Designing an antibody Fv against a CBM20 domain-containing protein

The target is a CBM20 domain-containing protein from Gammaproteobacteria: MPASGRRAGSVVTVIVAKYDVGFGNSLYIRGEGAGLSWDTSVLMKNVENDVWVWTTNEMTEGMVSFKFLINDSTEHWSSGDNLSASAGETTTVSPSF

The starting Fv, with VH and VL each numbered sequentially: VH: QVQLVQSGGGVVQPGRSLKLSCLASGYDFGITVSNWVKQRPGRGLEWIGRILQVLDTLHYNQDFKDRFTISRDKSKNTLYLQMNSLRPEDTAVYYCARSEEGEIADWGQGTLVTVSS VL: DIQMTQSPSTLSASVGDRVTITCKASENINGYLSWYQQKPGKAPKLLIYGASTLQTGVPSRFSGSGSGTDFTLTISSLQPDDFATYYCGQYYGFPRTFGQGTKVEVK

All structures and binding outcomes here are computer predictions, not measurements.

1. Q: VH Val54 rests against target Val16, and VL Phe94 grazes target Glu48. Which way, if any, would VH V54T with VL F94M move predicted binding?

A: Sharply downward, so the starting design remains the current lead. The variant cannot be placed reliably on the target, leaving no contacts to interpret. Polar threonine may suit the nonpolar Val16 poorly, but either change could be responsible.

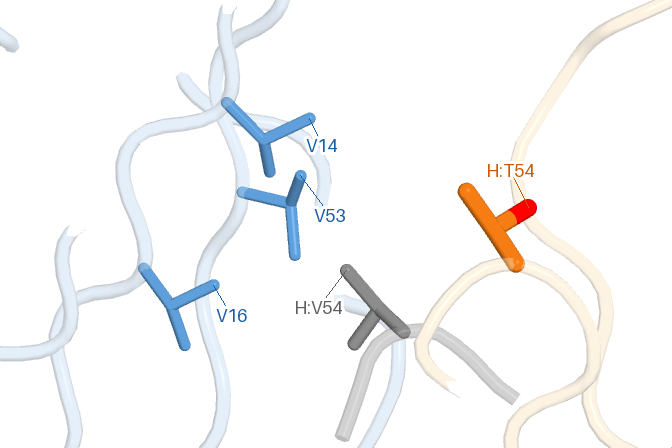
VH V54T beside target Val14, Val16 and Val53, with the old side chain gray, the new one orange and target residues blue. These views use one predicted model apiece and draw its polar contacts as dashes; the text follows the consensus of the predictions, so the two can differ.

2. Q: VH Arg50 forms a salt bridge with target Glu48, and VL Gly31 brushes target Phe23. Is a variant with VH R50L and VL G31N at least as good as the current lead?

A: No, it is predicted to fall far short. VL Asn31 settles against Phe23 and VL Tyr32 against target Asn49, but VH Leu50 hardly reaches Glu48. Leucine cannot pair with a carboxylate, and the extra packing probably fails to repay the lost salt bridge.

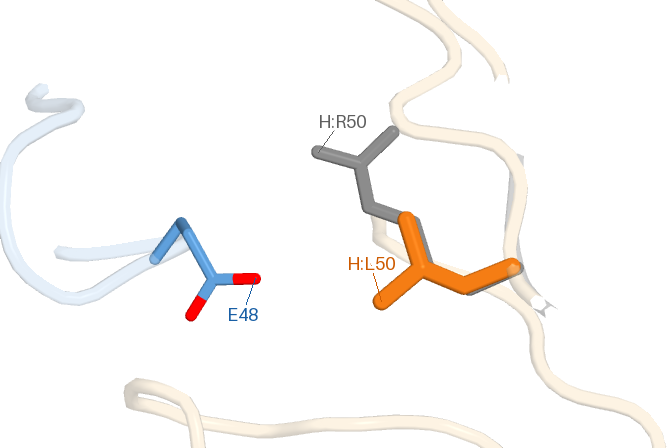
VH R50L beside target Glu48.

3. Q: VH Leu52 lightly touches target Val47, Glu48 and Val51, while VL Arg96 makes a second salt bridge to Glu48. Is VH L52V with VL R96L better, worse or a tie?

A: Far worse, by prediction. No dependable bound structure emerges. Removing a positive partner of Glu48 is a plausible cause, though the shorter side chain at VH 52 could matter as much.

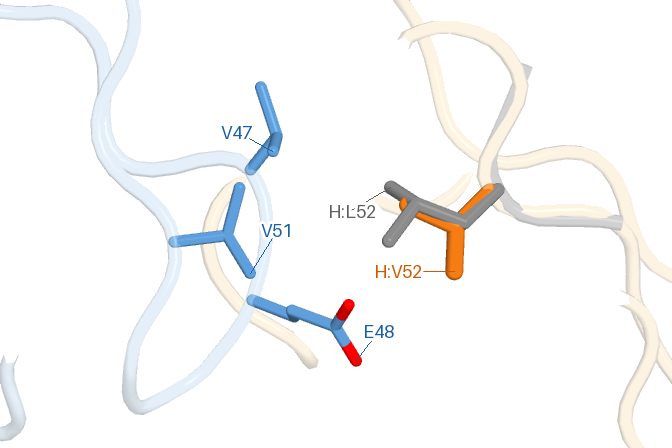
VH L52V beside target Val47, Glu48 and Val51.

4. Q: Neither VH Gln53 nor VL Thr53 keeps a consistent contact with the target. Would VH Q53N with VL T53S disrupt binding?

A: No, modelled binding looks undisturbed, and the current lead stays. VH Asn53 remains unengaged, and VL Ser53 just reaches target Phe23. A close approach of like charges, VH Arg98 and target Lys45, disappears without evident benefit. Conservative changes at the margin seem to matter little here.

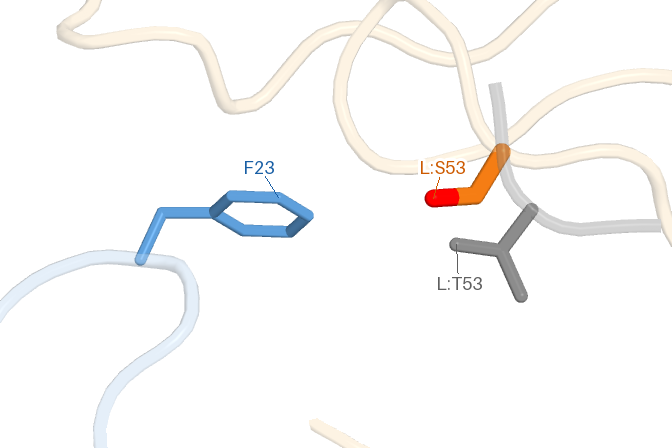
VL T53S beside target Phe23.

5. Q: VL Gly31 skims target Phe23, and VL Tyr32 lies against it. In what direction, if any, would VL G31S with VL Y32F move binding?

A: Downward, in the prediction. Both VL Ser31 and VL Phe32 pack against Phe23, so the contacts do not explain the drop. The tyrosine hydroxyl or glycine's backbone freedom may be useful in this loop.

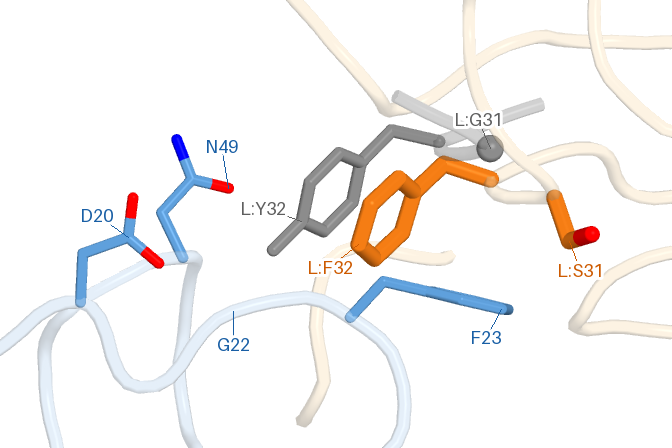
VL Y32F and G31S beside target Asp20, Gly22, Phe23 and Asn49.

6. Q: VH Leu58 has no lasting target contact, and VL Phe94 only grazes target Glu48. Does VH L58T with VL F94Y meet the bar set by the current lead?

A: Yes, it is predicted to match the current lead, though it does not replace it. VL Tyr94 packs against Glu48 and hydrogen-bonds to it, while VL Arg96 loses its salt bridge there. One polar interaction may simply substitute for another.

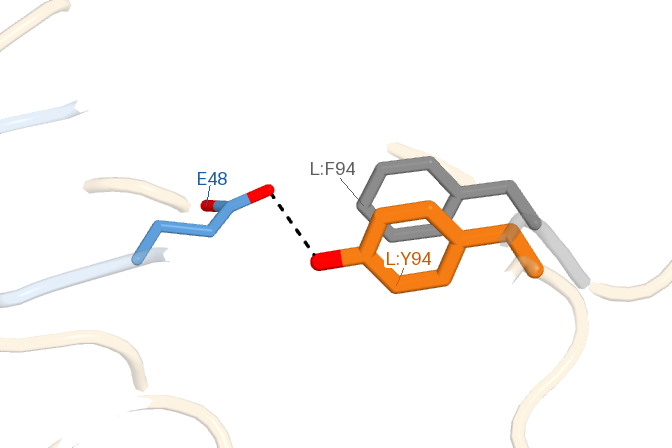
VL F94Y beside target Glu48.

7. Q: VH Thr57 makes no stable target contact. VH Glu101 leans on target Asn46, and their backbones share a hydrogen bond. How would you tag VH T57E with VH E101G: better, worse or tie?

A: Better in predicted binding, and this variant becomes the current lead. VH Glu57 forms a salt bridge with target Lys18, and VH Gly101 keeps the backbone bond, which needs no side chain. VH Ile31 also gains packing against target Lys45, and VL Tyr32 a hydrogen bond to target Asp20. The new charge pair and a more flexible loop may both contribute.

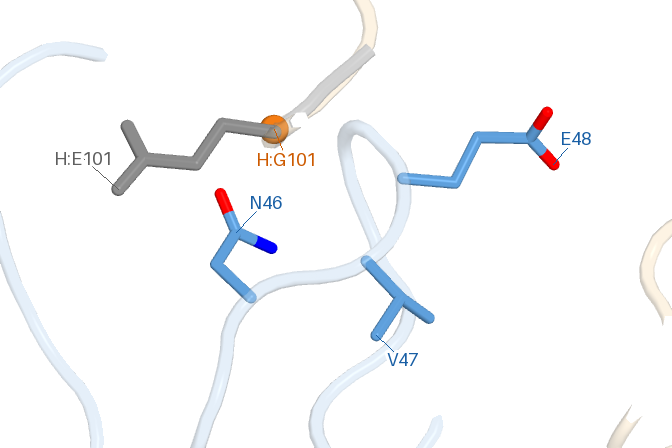
VH E101G beside target Asn46, Val47 and Glu48.

8. Q: VH Glu100 brushes target Lys45 and Asn46, and VH Gly101 bonds to the Asn46 backbone. Would VH E100D with VH G101F disrupt binding?

A: Yes, computed binding weakens. VH Asp100 only skims target Asn46 and Val47, VH Phe101 only skims target Asn46 and Asn49, and the backbone bond is gone. The bulky ring may keep the loop from lying close to the target strand, although the shorter acid could share the blame.

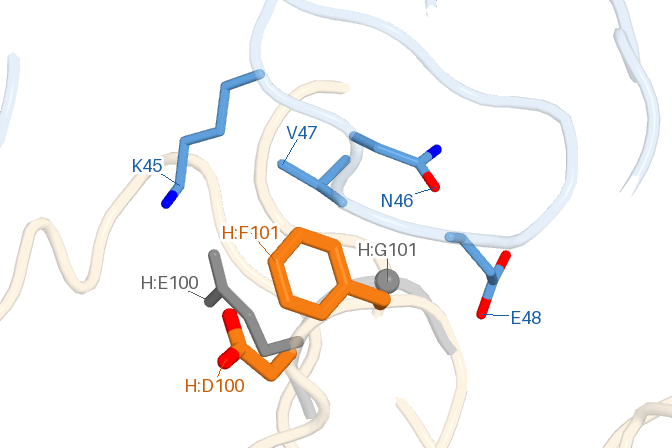
VH G101F and E100D beside target Lys45, Asn46, Val47 and Glu48.

9. Q: VH Leu52 now rests on target Val51, and VL Tyr92 just reaches target Asn49. Where would VH L52V with VL Y92F take binding?

A: Steeply downward, by prediction. VH Val52 leaves Val51 and merely grazes target Glu48, while VL Phe92 stays marginal at Asn49. VH Ile31 moves from target Lys45 to Thr55, and VH Val33 and Leu55 gain packing against target Val47 and Lys18, respectively. A second large loss involving L52V suggests that leucine's reach matters, though neither variant isolates it.

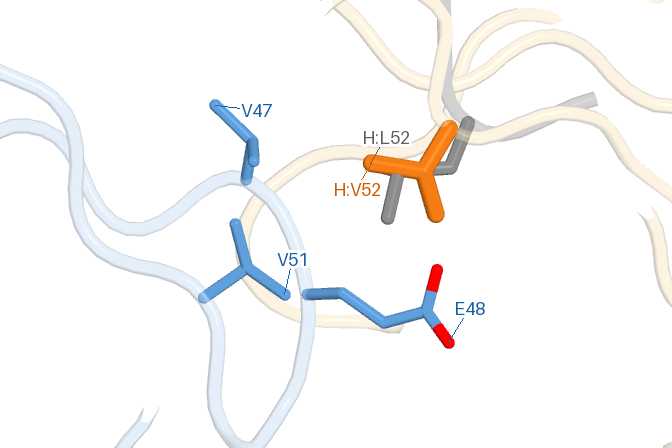
VH L52V beside target Val47, Glu48 and Val51.

10. Q: VH Thr32 has a glancing contact with target Lys45, as VL Tyr92 does with target Asn49. Does VH T32S with VL Y92K at least equal the current lead?

A: Yes, it is predicted to surpass it, and both changes are carried forward. VH Ser32 has no regular target contact, while VL Lys92 makes a backbone hydrogen bond with Asn49, which VL Arg96 now also bonds. VH Val33 shifts from target Glu48 to Val47, VH Leu55 meets target Lys18, and VL Tyr32 loses its bond to target Asp20. Fuller hydrogen bonding around Asn49 may explain the gain.

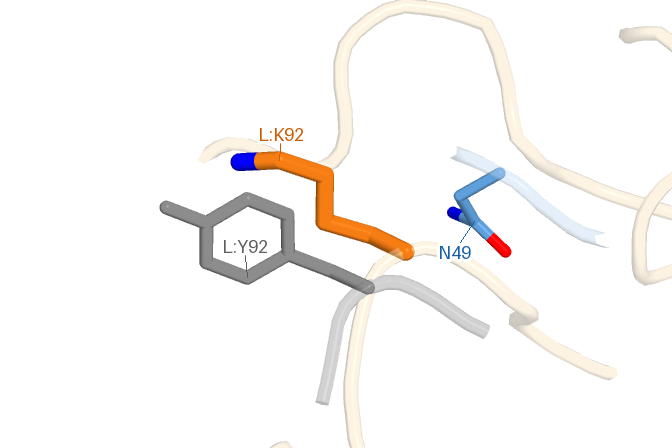
VL Y92K beside target Asn49.

11. Q: VH Gly102 lightly touches target Val47, Glu48 and Asn49, and VL Tyr91 has a backbone hydrogen bond with Asn49. Is VH G102Q with VL Y91G better, worse or a tie?

A: A predicted tie, so neither change is kept. VL Gly91 preserves the backbone bond, and VH Gln102 bonds to target Asn46 and lies against Asn49. VH Gly101 adds a backbone bond to Val47, and VH Val33 and VL Phe94 close on Glu48. However, VL Arg96 loses its salt bridge to Glu48, perhaps cancelling these gains.

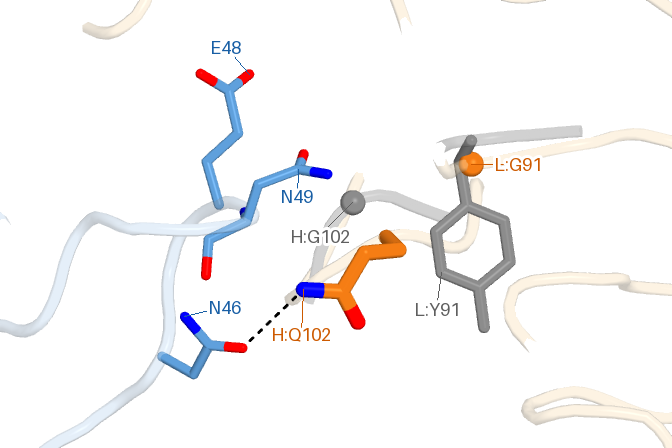
VH G102Q and VL Y91G beside target Asn46, Glu48 and Asn49.

12. Q: VH Leu55 sits against target Val16, Lys18 and Thr92, and VL Gly50 brushes target Phe23. Would VH L55F with VL G50T disturb binding?

A: Yes, binding is expected to suffer. VH Phe55 keeps those neighbors and adds target Val51, while VL Thr50 and Asn30 press against Phe23. Yet the salt bridge from VH Glu57 to Lys18 breaks. The larger ring may crowd that pair, costing more than the added packing returns.

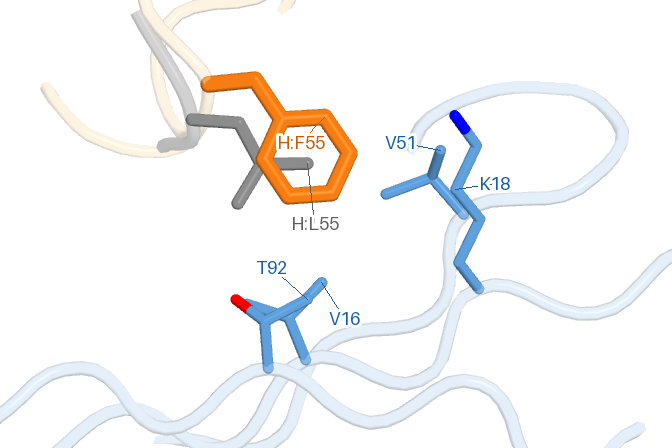
VH L55F beside target Val16, Lys18, Val51 and Thr92.

13. Q: VH Val54 contacts target Val16, while VL Tyr32 packs against target Phe23 and hydrogen-bonds to its backbone. Which way, if any, would VH V54P with VL Y32R shift binding?

A: Downward, as modelled. VL Arg32 forms a salt bridge with target Asp20 and lies along target Phe23 and Asn49, but lacks the backbone bond. VH Pro54 only grazes target Val16, Val53 and Thr90, and VH Leu55 slips off target Lys18. These losses probably outweigh the new charge pair.

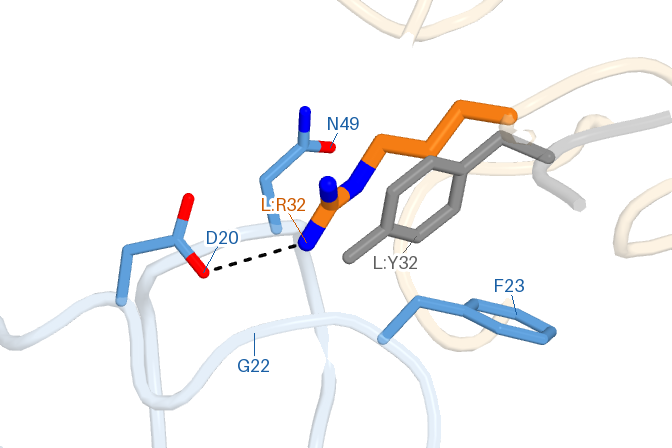
VL Y32R beside target Asp20, Gly22, Phe23 and Asn49.

14. Q: VH Leu52 rests on target Val51, and VH Gly102 skims target Val47, Glu48 and Asn49. VL Arg96 pairs with Glu48 and hydrogen-bonds to Asn49. Can a variant with VH L52I, VH G102S and VL R96S hold level with the current lead?

A: No, its predicted binding falls far below. VH Ile52, Ser102 and Arg50 gather against Glu48, Ser102 hydrogen-bonds to Asn49, and VL Asn30 meets target Phe23. But VL Ser96 disengages, and VH Leu55 trades target Val16 and Thr92 for Val51. Neutral contacts may be a poor substitute for arginine's charge, and the displaced hydrophobic packing may add to the loss.

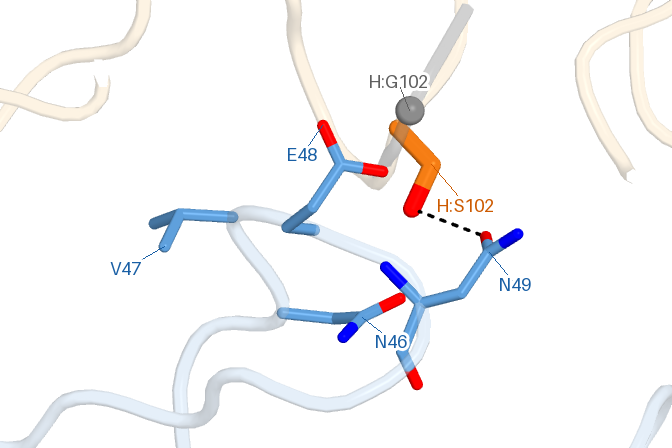
VH G102S beside target Asn46, Val47, Glu48 and Asn49.

15. Q: VH Gly102 brushes target Val47, Glu48 and Asn49, and VL Tyr32 holds target Phe23 through packing and a bond to its backbone. Which tag fits VH G102Y with VL Y32W: better, worse or tie?

A: Worse, in the prediction. VH Tyr102 finds no lasting partner. VL Trp32 covers Phe23 and Asn49 but lacks the hydrogen bond, suggesting that a larger ring cannot stand in for tyrosine's hydroxyl.

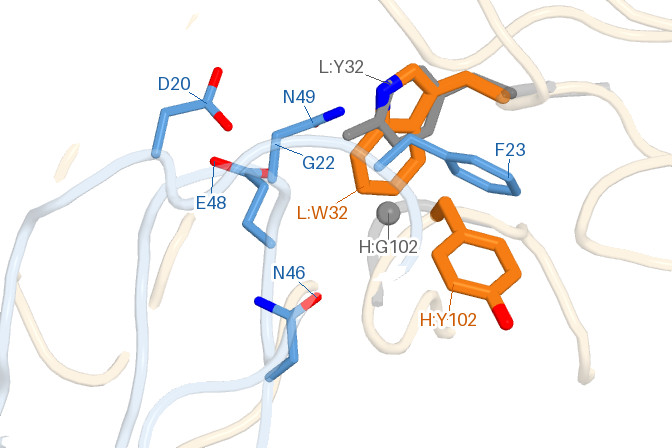
VL Y32W and VH G102Y beside target Asp20, Gly22, Phe23, Asn46, Glu48 and Asn49.

16. Q: VH Glu100 lightly touches target Lys45, Asn46 and Val47, and VL Phe94 grazes target Glu48. Would VH E100M with VL F94Y disrupt binding?

A: Yes, predicted binding declines. VH Met100 just reaches Asn46, while VL Tyr94 hydrogen-bonds to Glu48 and VH Val33 packs against it. Since F94Y is part of a tie in variant 6, suspicion falls on losing the negative charge near Lys45, though the backgrounds differ.

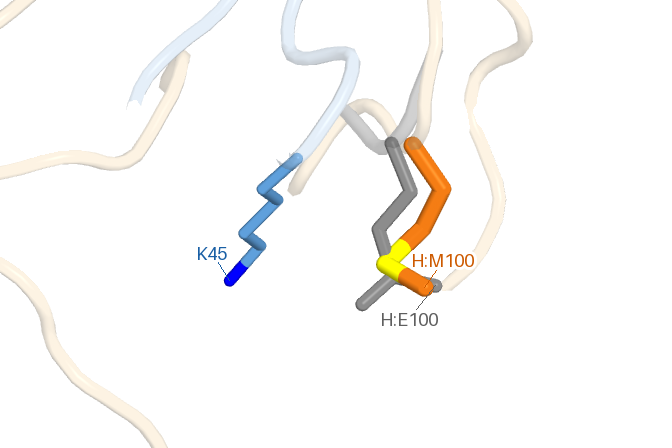
VH E100M beside target Lys45.

17. Q: VH Gln53, Asp56 and Glu103 all lack consistent target contacts. In what direction, if any, would VH Q53N, D56N and E103Y together move binding?

A: Upward, by prediction, making this variant the current lead. None of the new residues engages the target steadily, and VH Leu55 loses its packing against target Lys18 and Thr92, so the contacts do not explain the gain. Removing two negative charges might ease the approach to a site containing target Glu48 and Asp20.

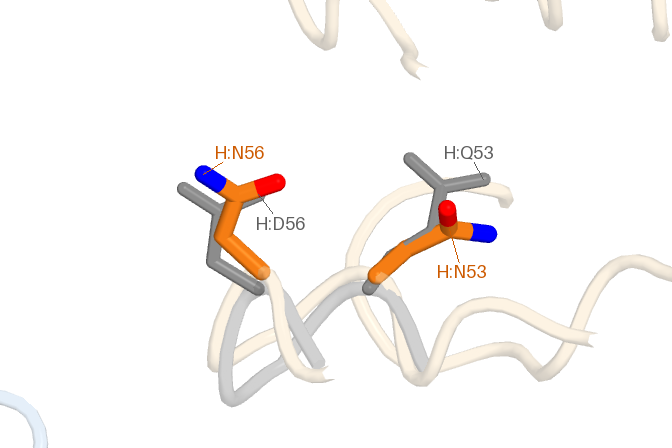
VH Q53N and D56N, with no target residue close enough to be drawn.

The best design overall is variant 17, predicted to bind far better than the start, with a confidently modelled interface. It carries VH T32S, Q53N, D56N, T57E, E101G and E103Y, plus VL Y92K: VH: QVQLVQSGGGVVQPGRSLKLSCLASGYDFGISVSNWVKQRPGRGLEWIGRILNVLNELHYNQDFKDRFTISRDKSKNTLYLQMNSLRPEDTAVYYCARSEGGYIADWGQGTLVTVSS VL: DIQMTQSPSTLSASVGDRVTITCKASENINGYLSWYQQKPGKAPKLLIYGASTLQTGVPSRFSGSGSGTDFTLTISSLQPDDFATYYCGQYKGFPRTFGQGTKVEVK

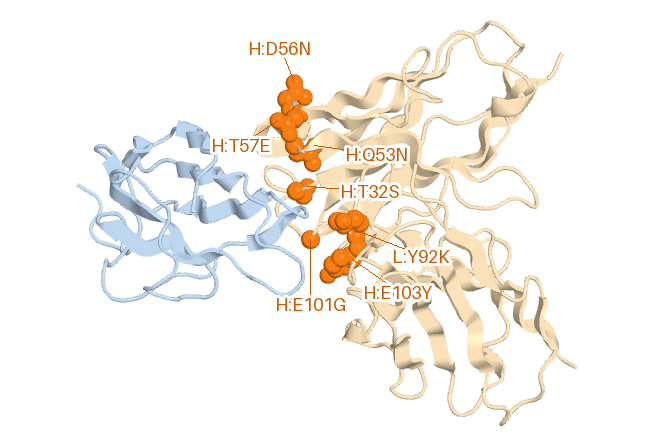
The final complex, with the target pale blue, the binder pale orange and side chains that differ from the start as orange spheres.

The predictions favor arginines at VH 50 and VL 96 around target Glu48, and an acid at VH 57 opposite target Lys18. They favor aliphatic side chains across the target's strands: VH Ile31 on Lys45, Val53 and Thr55, VH Val33 on Val47, VH Leu52 on Val51, and VH Val54 and Leu55 on Val16. Glycine suits VH 101, whose backbone bonds to target Asn46, and tyrosine suits VL 32, offering target Phe23 both a ring and a hydrogen bond. VL Tyr91 and Arg96 hold target Asn49 through hydrogen bonds.

Because the changes come in groups, the warnings are inferences. The predictions argue against removing either arginine, replacing VH Leu52, VH Val54, VH Glu100 or VL Tyr32, and putting bulky rings at VH 55, 101 or 102. Added contacts bring no predicted gain here when an existing salt bridge is lost along the way.